# Editing a minibinder against rice cytokinin dehydrogenase 4

Target, the FAD-binding domain of cytokinin dehydrogenase 4 from Oryza sativa subsp. japonica: CSLLPAAVLHPGSVSDVAATVRRVFQLGRSSPLTVAARGHGHSLLGQSQAAGGIVVKMESLAAAAARAVRVHGGASPHVDAPGGELWINVLHETLKHGLAPRSWTDYLHLTVGGTLSNAGVSGQAFRHGPQVSNVNQLEIVTGRGEVVTCSHEVNSDLFYAALGGLGQFGIITRARIALEPA

Starting binder, 94 residues: SYSSYGEDSRYNEFKRHRIRAYMRLMRRAYRDGNRDLIARLVRILMRNMRLLPRDPRDLRISERDGRYSLTIRLDGETYEIEFDGRDLRIRYRR

Computed backbone of the complex, before any changes:
Amino acid sequence: CSLLPAAVLHPGSVSDVAATVRRVFQLGRSSPLTVAARGHGHSLLGQSQAAGGIVVKMESLAAAAARAVRVHGGASPHVDAPGGELWINVLHETLKHGLAPRSWTDYLHLTVGGTLSNAGVSGQAFRHGPQVSNVNQLEIVTGRGEVVTCSHEVNSDLFYAALGGLGQFGIITRARIALEPA
Amino acid sequence: SYSSYGEDSRYNEFKRHRIRAYMRLMRRAYRDGNRDLIARLVRILMRNMRLLPRDPRDLRISERDGRYSLTIRLDGETYEIEFDGRDLRIRYRR
């Protein structure tokens, strides 16, 4: 009971996520409401459990976005994946193009956003070539409800802080993952 | 010695960038007078570093009475962060 949210948001778009976070931010410190993102069947050490707050079901966002997993070939092959997408689905889609992420083994039934936010929760991430080092770009809804794109070169402090940031820097709504021939 | 625990050079490079990003964010928060943000940043970094397999000599963490001390050794470099609730000290040395 103590872990039940006051509300669950089933977002249809990134804009829905941003608007919800913005409303909570605008309520200020006098409001006990918090926002947390939740991935498929896994709690992110309590940060995806907004007891008395709003939980954002990231799977709903992935399900609403047709062709959300998008593979790009060429000289720098990569995949764009929604934060709510499962790694097994990302892997299957990239394999259709003869490509795969450099590491994938221990995260197949976890969401992209959840695992990237919680880098270091599983010791397997550090024993098998951790997925955070393969991330080229993130889209994040910040705590102010702003949608921000970040990478090694653009908004880089946010980029490096959000990977493994335990949701404290925002909600990862999309990630660009480097690929290699499978 | 630390390289024997399943680490690779790409991940070590990522860890270095992350530590430096936190240091820059802490300095910005300090300039802005946002001491609560500094404490939050230090605690997140400390939690992230505690979850990594490593030689015990590569990580030293102390958190007492709102005072934080964090020393990280990575790839021959030493990062030191101290925050006593008011003053922030960040050092980097080879």

The site on the target combines helical residues, including V132, S133, D157, Y160 and A161, with loops around G120 and from L163 to F169. The binder meets it mainly through its first two helices. Nothing here is measured in a lab: structures and outcomes alike are computed predictions.

## Candidate 1: R18T/L52Y

The binder's R18, in helix 1, lies against the target's Y160 and hydrogen-bonds to the backbone of L163. Its loop residue L52 only grazes the target's F126. Assuming the binder acquires R18T/L52Y, the complex is predicted to be more stable, and this becomes the running best.

T18 loses the hydrogen bond and just brushes Y160, while Y52 rests on the target's V132. The ring may cover more hydrophobic surface, or the arginine may have been awkward to accommodate. Neither edit is tested alone.

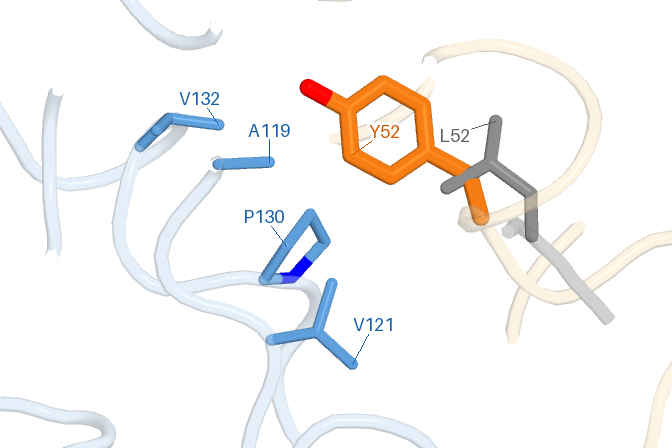
L52Y near the target's A119, V121, P130 and V132, with the old side chain gray, the new one orange and target residues blue. Each close-up shows one of several predicted models, with close polar atoms joined by dashes; some don't hold up in repeat predictions, and the text doesn't count them.

## Candidate 2: Y22H

The binder's Y22, in helix 1, contacts the target's A161 and F169 and hydrogen-bonds to the A161 backbone. Introduced into the binder, Y22H improves the predicted affinity, and it is carried forward with R18T/L52Y.

H22 keeps only the side-on contact with A161. The lost contacts do not explain a gain, though a smaller ring may let the helix settle more comfortably.

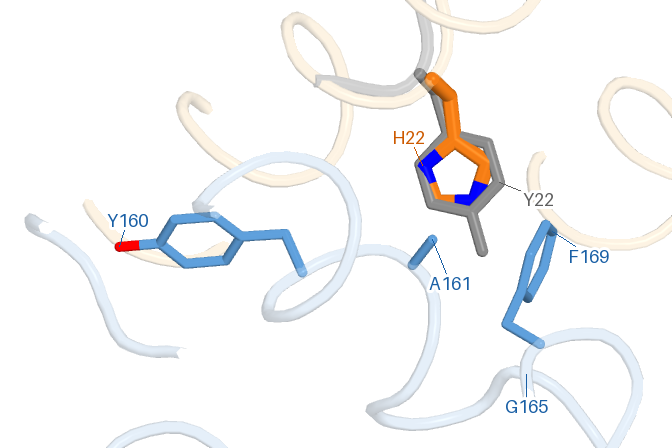
Y22H beside the target's Y160, A161, G165 and F169.

## Candidate 3: Y5S/Y92H

The binder's Y5, in a loop, brushes the target's P130, and Y92, in strand 4, has no lasting contact. Placed in the running best, Y5S/Y92H seems inconsequential for predicted binding and is not kept.

Neither new residue engages the target, suggesting that both tyrosines are peripheral. Elsewhere, the binder's I44 picks up the target's F169.

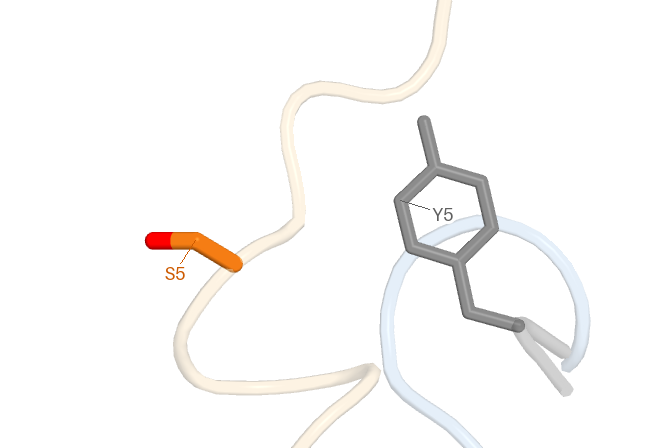
Y5S, with no target residue close enough to be drawn.

## Candidate 4: L41Y

The binder's L41, in helix 2, sits against the target's F169. With L41Y, the complex is expected to be far less stable, so the leucine stays.

Y41 still meets F169, and the binder's L25 now does too, so the contacts alone do not account for the drop. A larger, rigid ring with a hydroxyl may fit this hydrophobic spot less well than leucine.

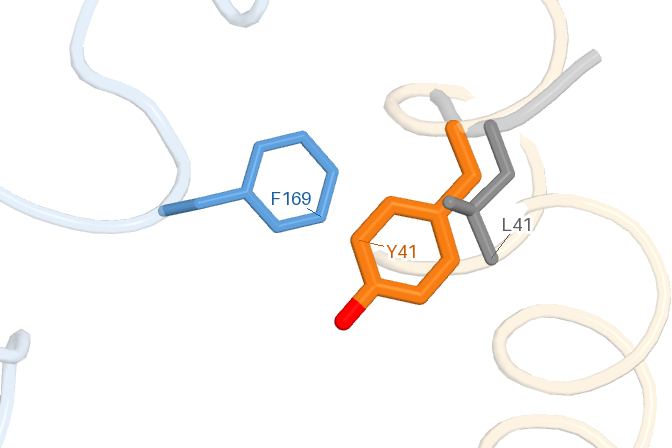
L41Y next to the target's F169.

## Candidate 5: L41Y/E82R

The same replacement of L41, the binder residue against the target's F169, is paired with an edit at E82, in strand 3 and out of contact. Together they severely compromise the predicted affinity and are set aside.

Y41 again meets F169, R82 makes no stable contact, and the binder's R47 gains a hydrogen bond to the target's N118. L41Y alone is enough for a loss this large, and the charge reversal does not rescue it.

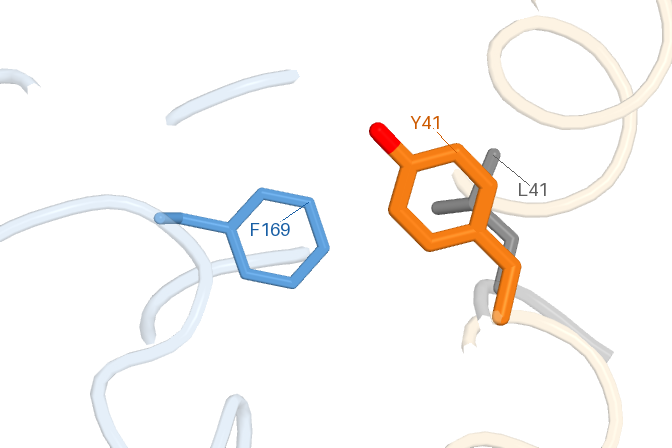
L41Y in the double variant, beside the target's F169.

## Candidate 6: Y11Q/I44E

In the running best, Y11 of helix 1 lies over the target's G129, and I44 of helix 2 lies against G165 and Q168. Y11Q/I44E appears strongly unfavorable to predicted binding and is dropped.

The variant cannot be placed reliably on the target, so its contacts are unknown. Both edits replace largely nonpolar surface with polar groups, and burying a glutamate could be especially costly, but either may be responsible.

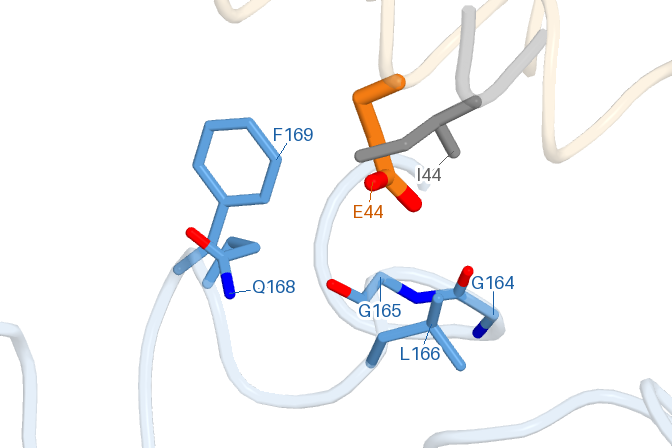
I44E by the target's G164, G165, L166, Q168 and F169.

## Candidate 7: L37V/R47K

Both binder positions are in helix 2: L37 has no persistent contact, while R47 lies along the target's V121 and L166. If the binder takes on L37V/R47K, the modelled complex is much less stable, and the running best stands.

V37 stays out of contact, K47 retains L166 but loses V121, and the binder's I44 gains F169. Since lysine preserves the charge, arginine's reach and flat end may be what matters. Valine is also a poorer helix former than leucine and could contribute.

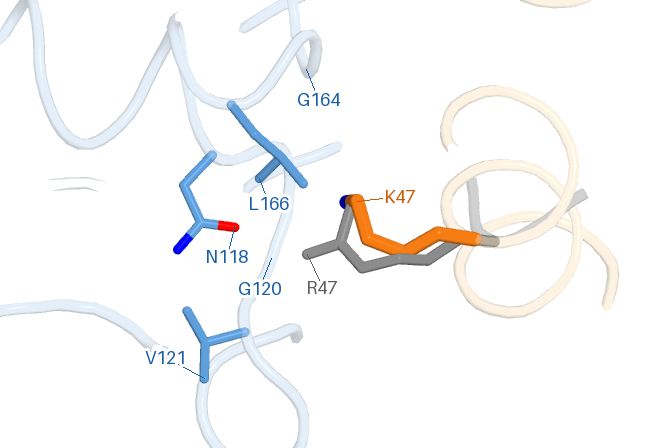
R47K among the target's N118, G120, V121, G164 and L166.

## Candidate 8: R10N/Y52R

The binder's R10, in helix 1, hydrogen-bonds to the target's N134 but sits near the like-charged R102. Y52 by now only skims the target's A119. Introduced together, R10N/Y52R gives a far weaker predicted affinity and is not adopted.

N10 just reaches S133, and R52 grazes A119 and V132. The binder's H17 loses the target's H152, while I44 gains F169. Any relief of charge repulsion seems outweighed, perhaps by the lost hydrogen bond or by putting a charge beside nonpolar residues.

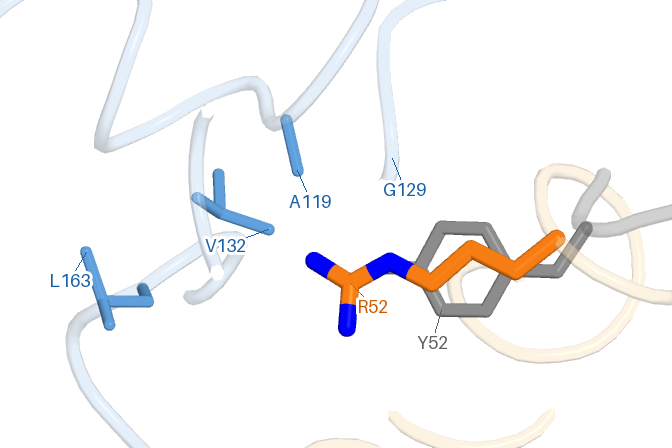
Y52R near the target's A119, G129, V132 and L163.

## Candidate 9: S4N/A21E

The binder's loop residue S4 lightly touches the target's R127, and A21, in helix 1, sits against D157. In the running best, S4N/A21E looks highly unfavorable to computed binding and is discarded.

No dependable binding mode emerges. Glutamate would bring bulk and negative charge right up to an aspartate, making A21E the likelier cause, although it is not isolated.

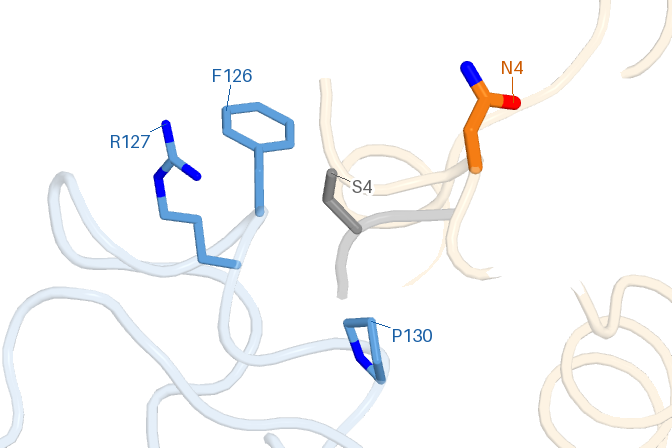
S4N near the target's F126, R127 and P130.

## Candidate 10: Y2S

Y2, in a loop at the binder's N-terminus, has no sustained contact with the target. Assuming the binder acquires Y2S, the complex is predicted to be about as stable as before, and the edit is not kept.

S2 is equally uninvolved, which probably explains the indifference. The binder's I44 again gains F169, a contact that appears in both neutral and poorer candidates and so says little about quality.

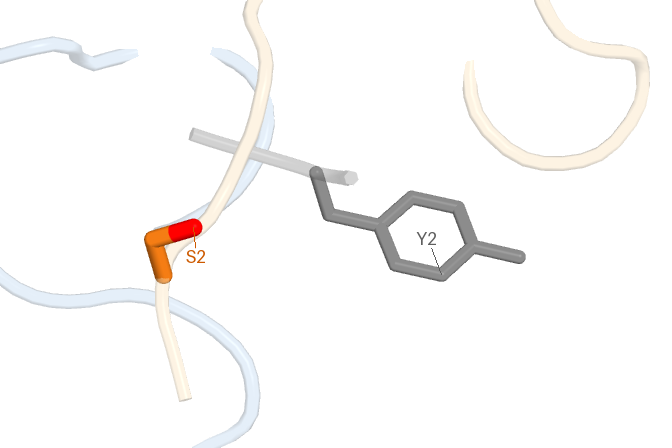
Y2S, with no target residue near enough to show.

## Candidate 11: Y2S/L37F

Neither the binder's Y2 nor its L37 holds on to the target. Introduced into the binder, Y2S/L37F conserves the expected affinity, leaving the running best unchanged.

S2 remains free, while F37 reaches the target's F169. As Y2S alone is neutral, this added aromatic contact apparently brings no net benefit.

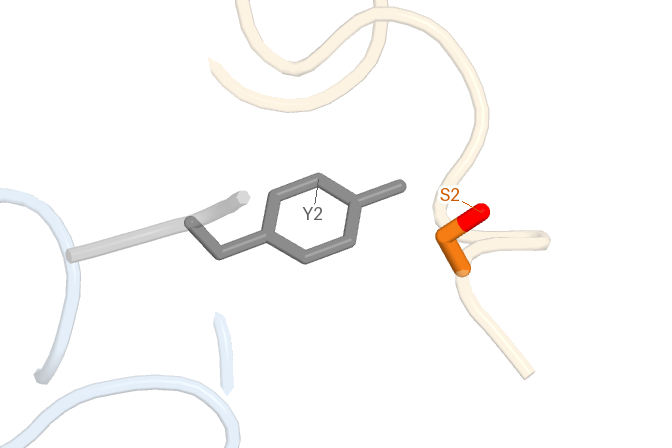
Y2S in the double variant, with no target residue within drawing range.

## Candidate 12: F14L/A21L

The binder's F14, in helix 1, nestles among the target's V132, S133, Y160 and L163, and A21 faces D157. F14L/A21L appears very unfavorable to predicted binding and is not carried forward.

The variant's position on the target is uncertain. Leucine may underfill the space around F14, crowd D157 at position 21, or both. Both candidates that enlarge A21 fare badly, but each carries another edit.

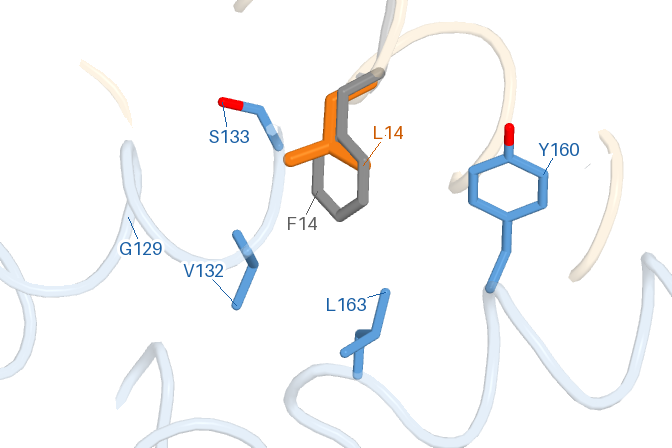
F14L among the target's G129, V132, S133, Y160 and L163.

## Candidate 13: R47L

This edit changes only the binder's R47, which lies along the target's V121 and L166. With R47L, the complex is expected to be far less stable, so arginine is retained.

No trustworthy pose is found. Hydrophobic neighbors evidently do not make leucine a substitute. Together with the lysine variant, this suggests that the position needs arginine's length and guanidinium group, beyond charge or hydrophobicity alone.

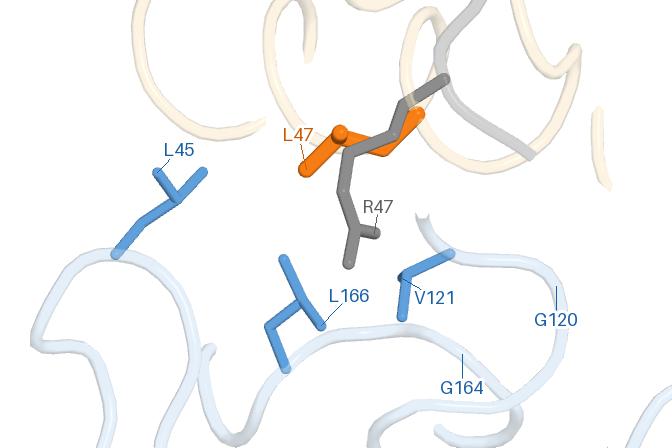
R47L near the target's L45, G120, V121, G164 and L166.

## Candidate 14: Y2S/H17N

The binder's H17, in helix 1, contacts the target's H152 and Y160, while Y2 is free. Y2S/H17N gives a predicted affinity that is essentially conserved, and the running best stays.

S2 still makes no lasting contact. N17 loses H152 but stays against Y160 and hydrogen-bonds to it, and the binder's I44 gains F169. The new bond may offset the loss of the ring.

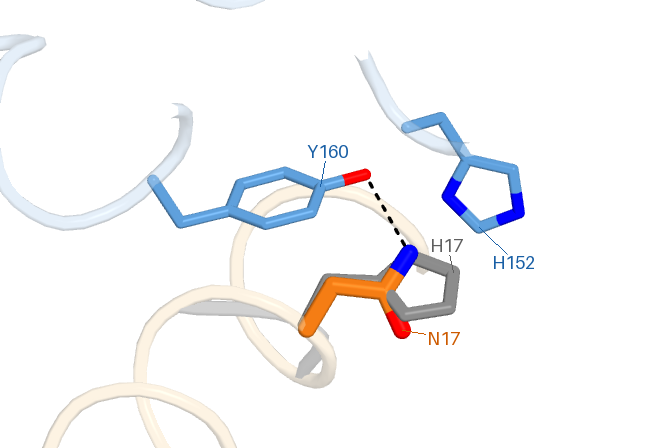
H17N beside the target's H152 and Y160.

## Candidate 15: Y11F

The binder's Y11 covers the target's G129. Placed in the running best, Y11F seems inconsequential for modelled binding and is not taken up.

F11 rests on the neighboring P130 instead. The hydroxyl appears dispensable as long as a ring remains against this surface.

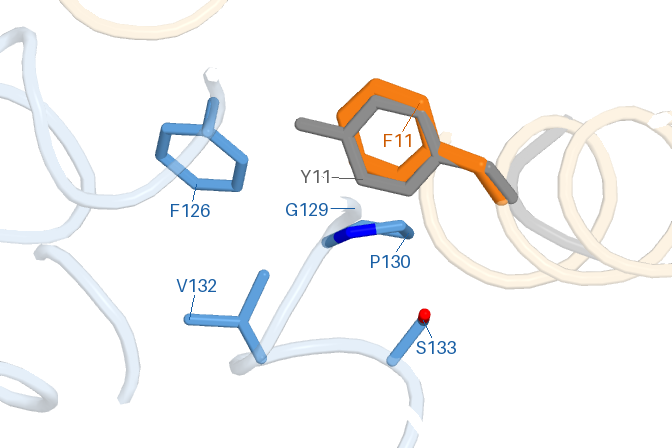
Y11F near the target's F126, G129, P130, V132 and S133.

## The resulting design

The overall best is candidate 2, carrying R18T/Y22H/L52Y. It is predicted to bind far better than the starting design, with a confidently modelled interface.

Final sequence: SYSSYGEDSRYNEFKRHTIRAHMRLMRRAYRDGNRDLIARLVRILMRNMRLYPRDPRDLRISERDGRYSLTIRLDGETYEIEFDGRDLRIRYRR

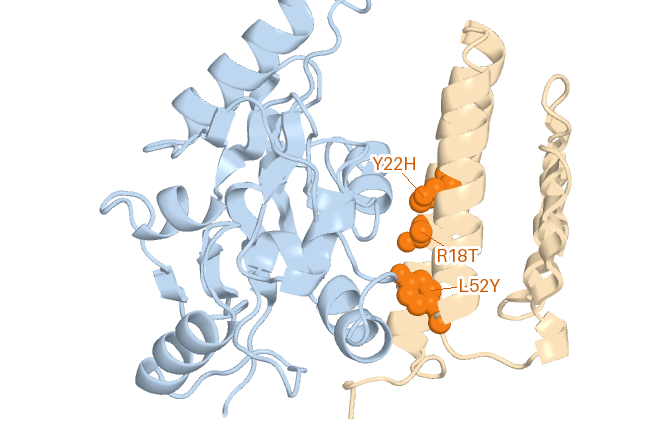
The whole final complex, with the target pale blue, the binder pale orange and side chains that differ from the start as orange spheres.

## What this target wants from a binder

On binder helix 1, the predictions favor an aromatic ring at 11 by the target's G129 and P130, phenylalanine at 14 among V132, Y160 and L163, and histidine over tyrosine at 22 against A161. The target's D157 is met by a small A21, by L25 and by a salt bridge from R24. The binder's R10 hydrogen-bonds to the target's N134, and position 17 accepts histidine or asparagine beside Y160. T18 and Y52 are favored as a pair.

On helix 2, they favor leucine at 41 against the target's F169, a nonpolar I44 against G165 and Q168, and arginine at 47 along V121 and L166. The binder's N48 and L51 complete the interface at the target's G164 backbone and G120, though neither is varied.

The clearest edits to avoid are L41Y and R47L. The predictions also disfavor the paired edits that enlarge A21, shrink F14, make 11 and 44 polar, put lysine at 47 or replace R10 and Y52, although individual effects there remain inferred. Edits at binder positions 2, 5 and 92 make little predicted difference, and an added contact is not by itself a sign of a better design.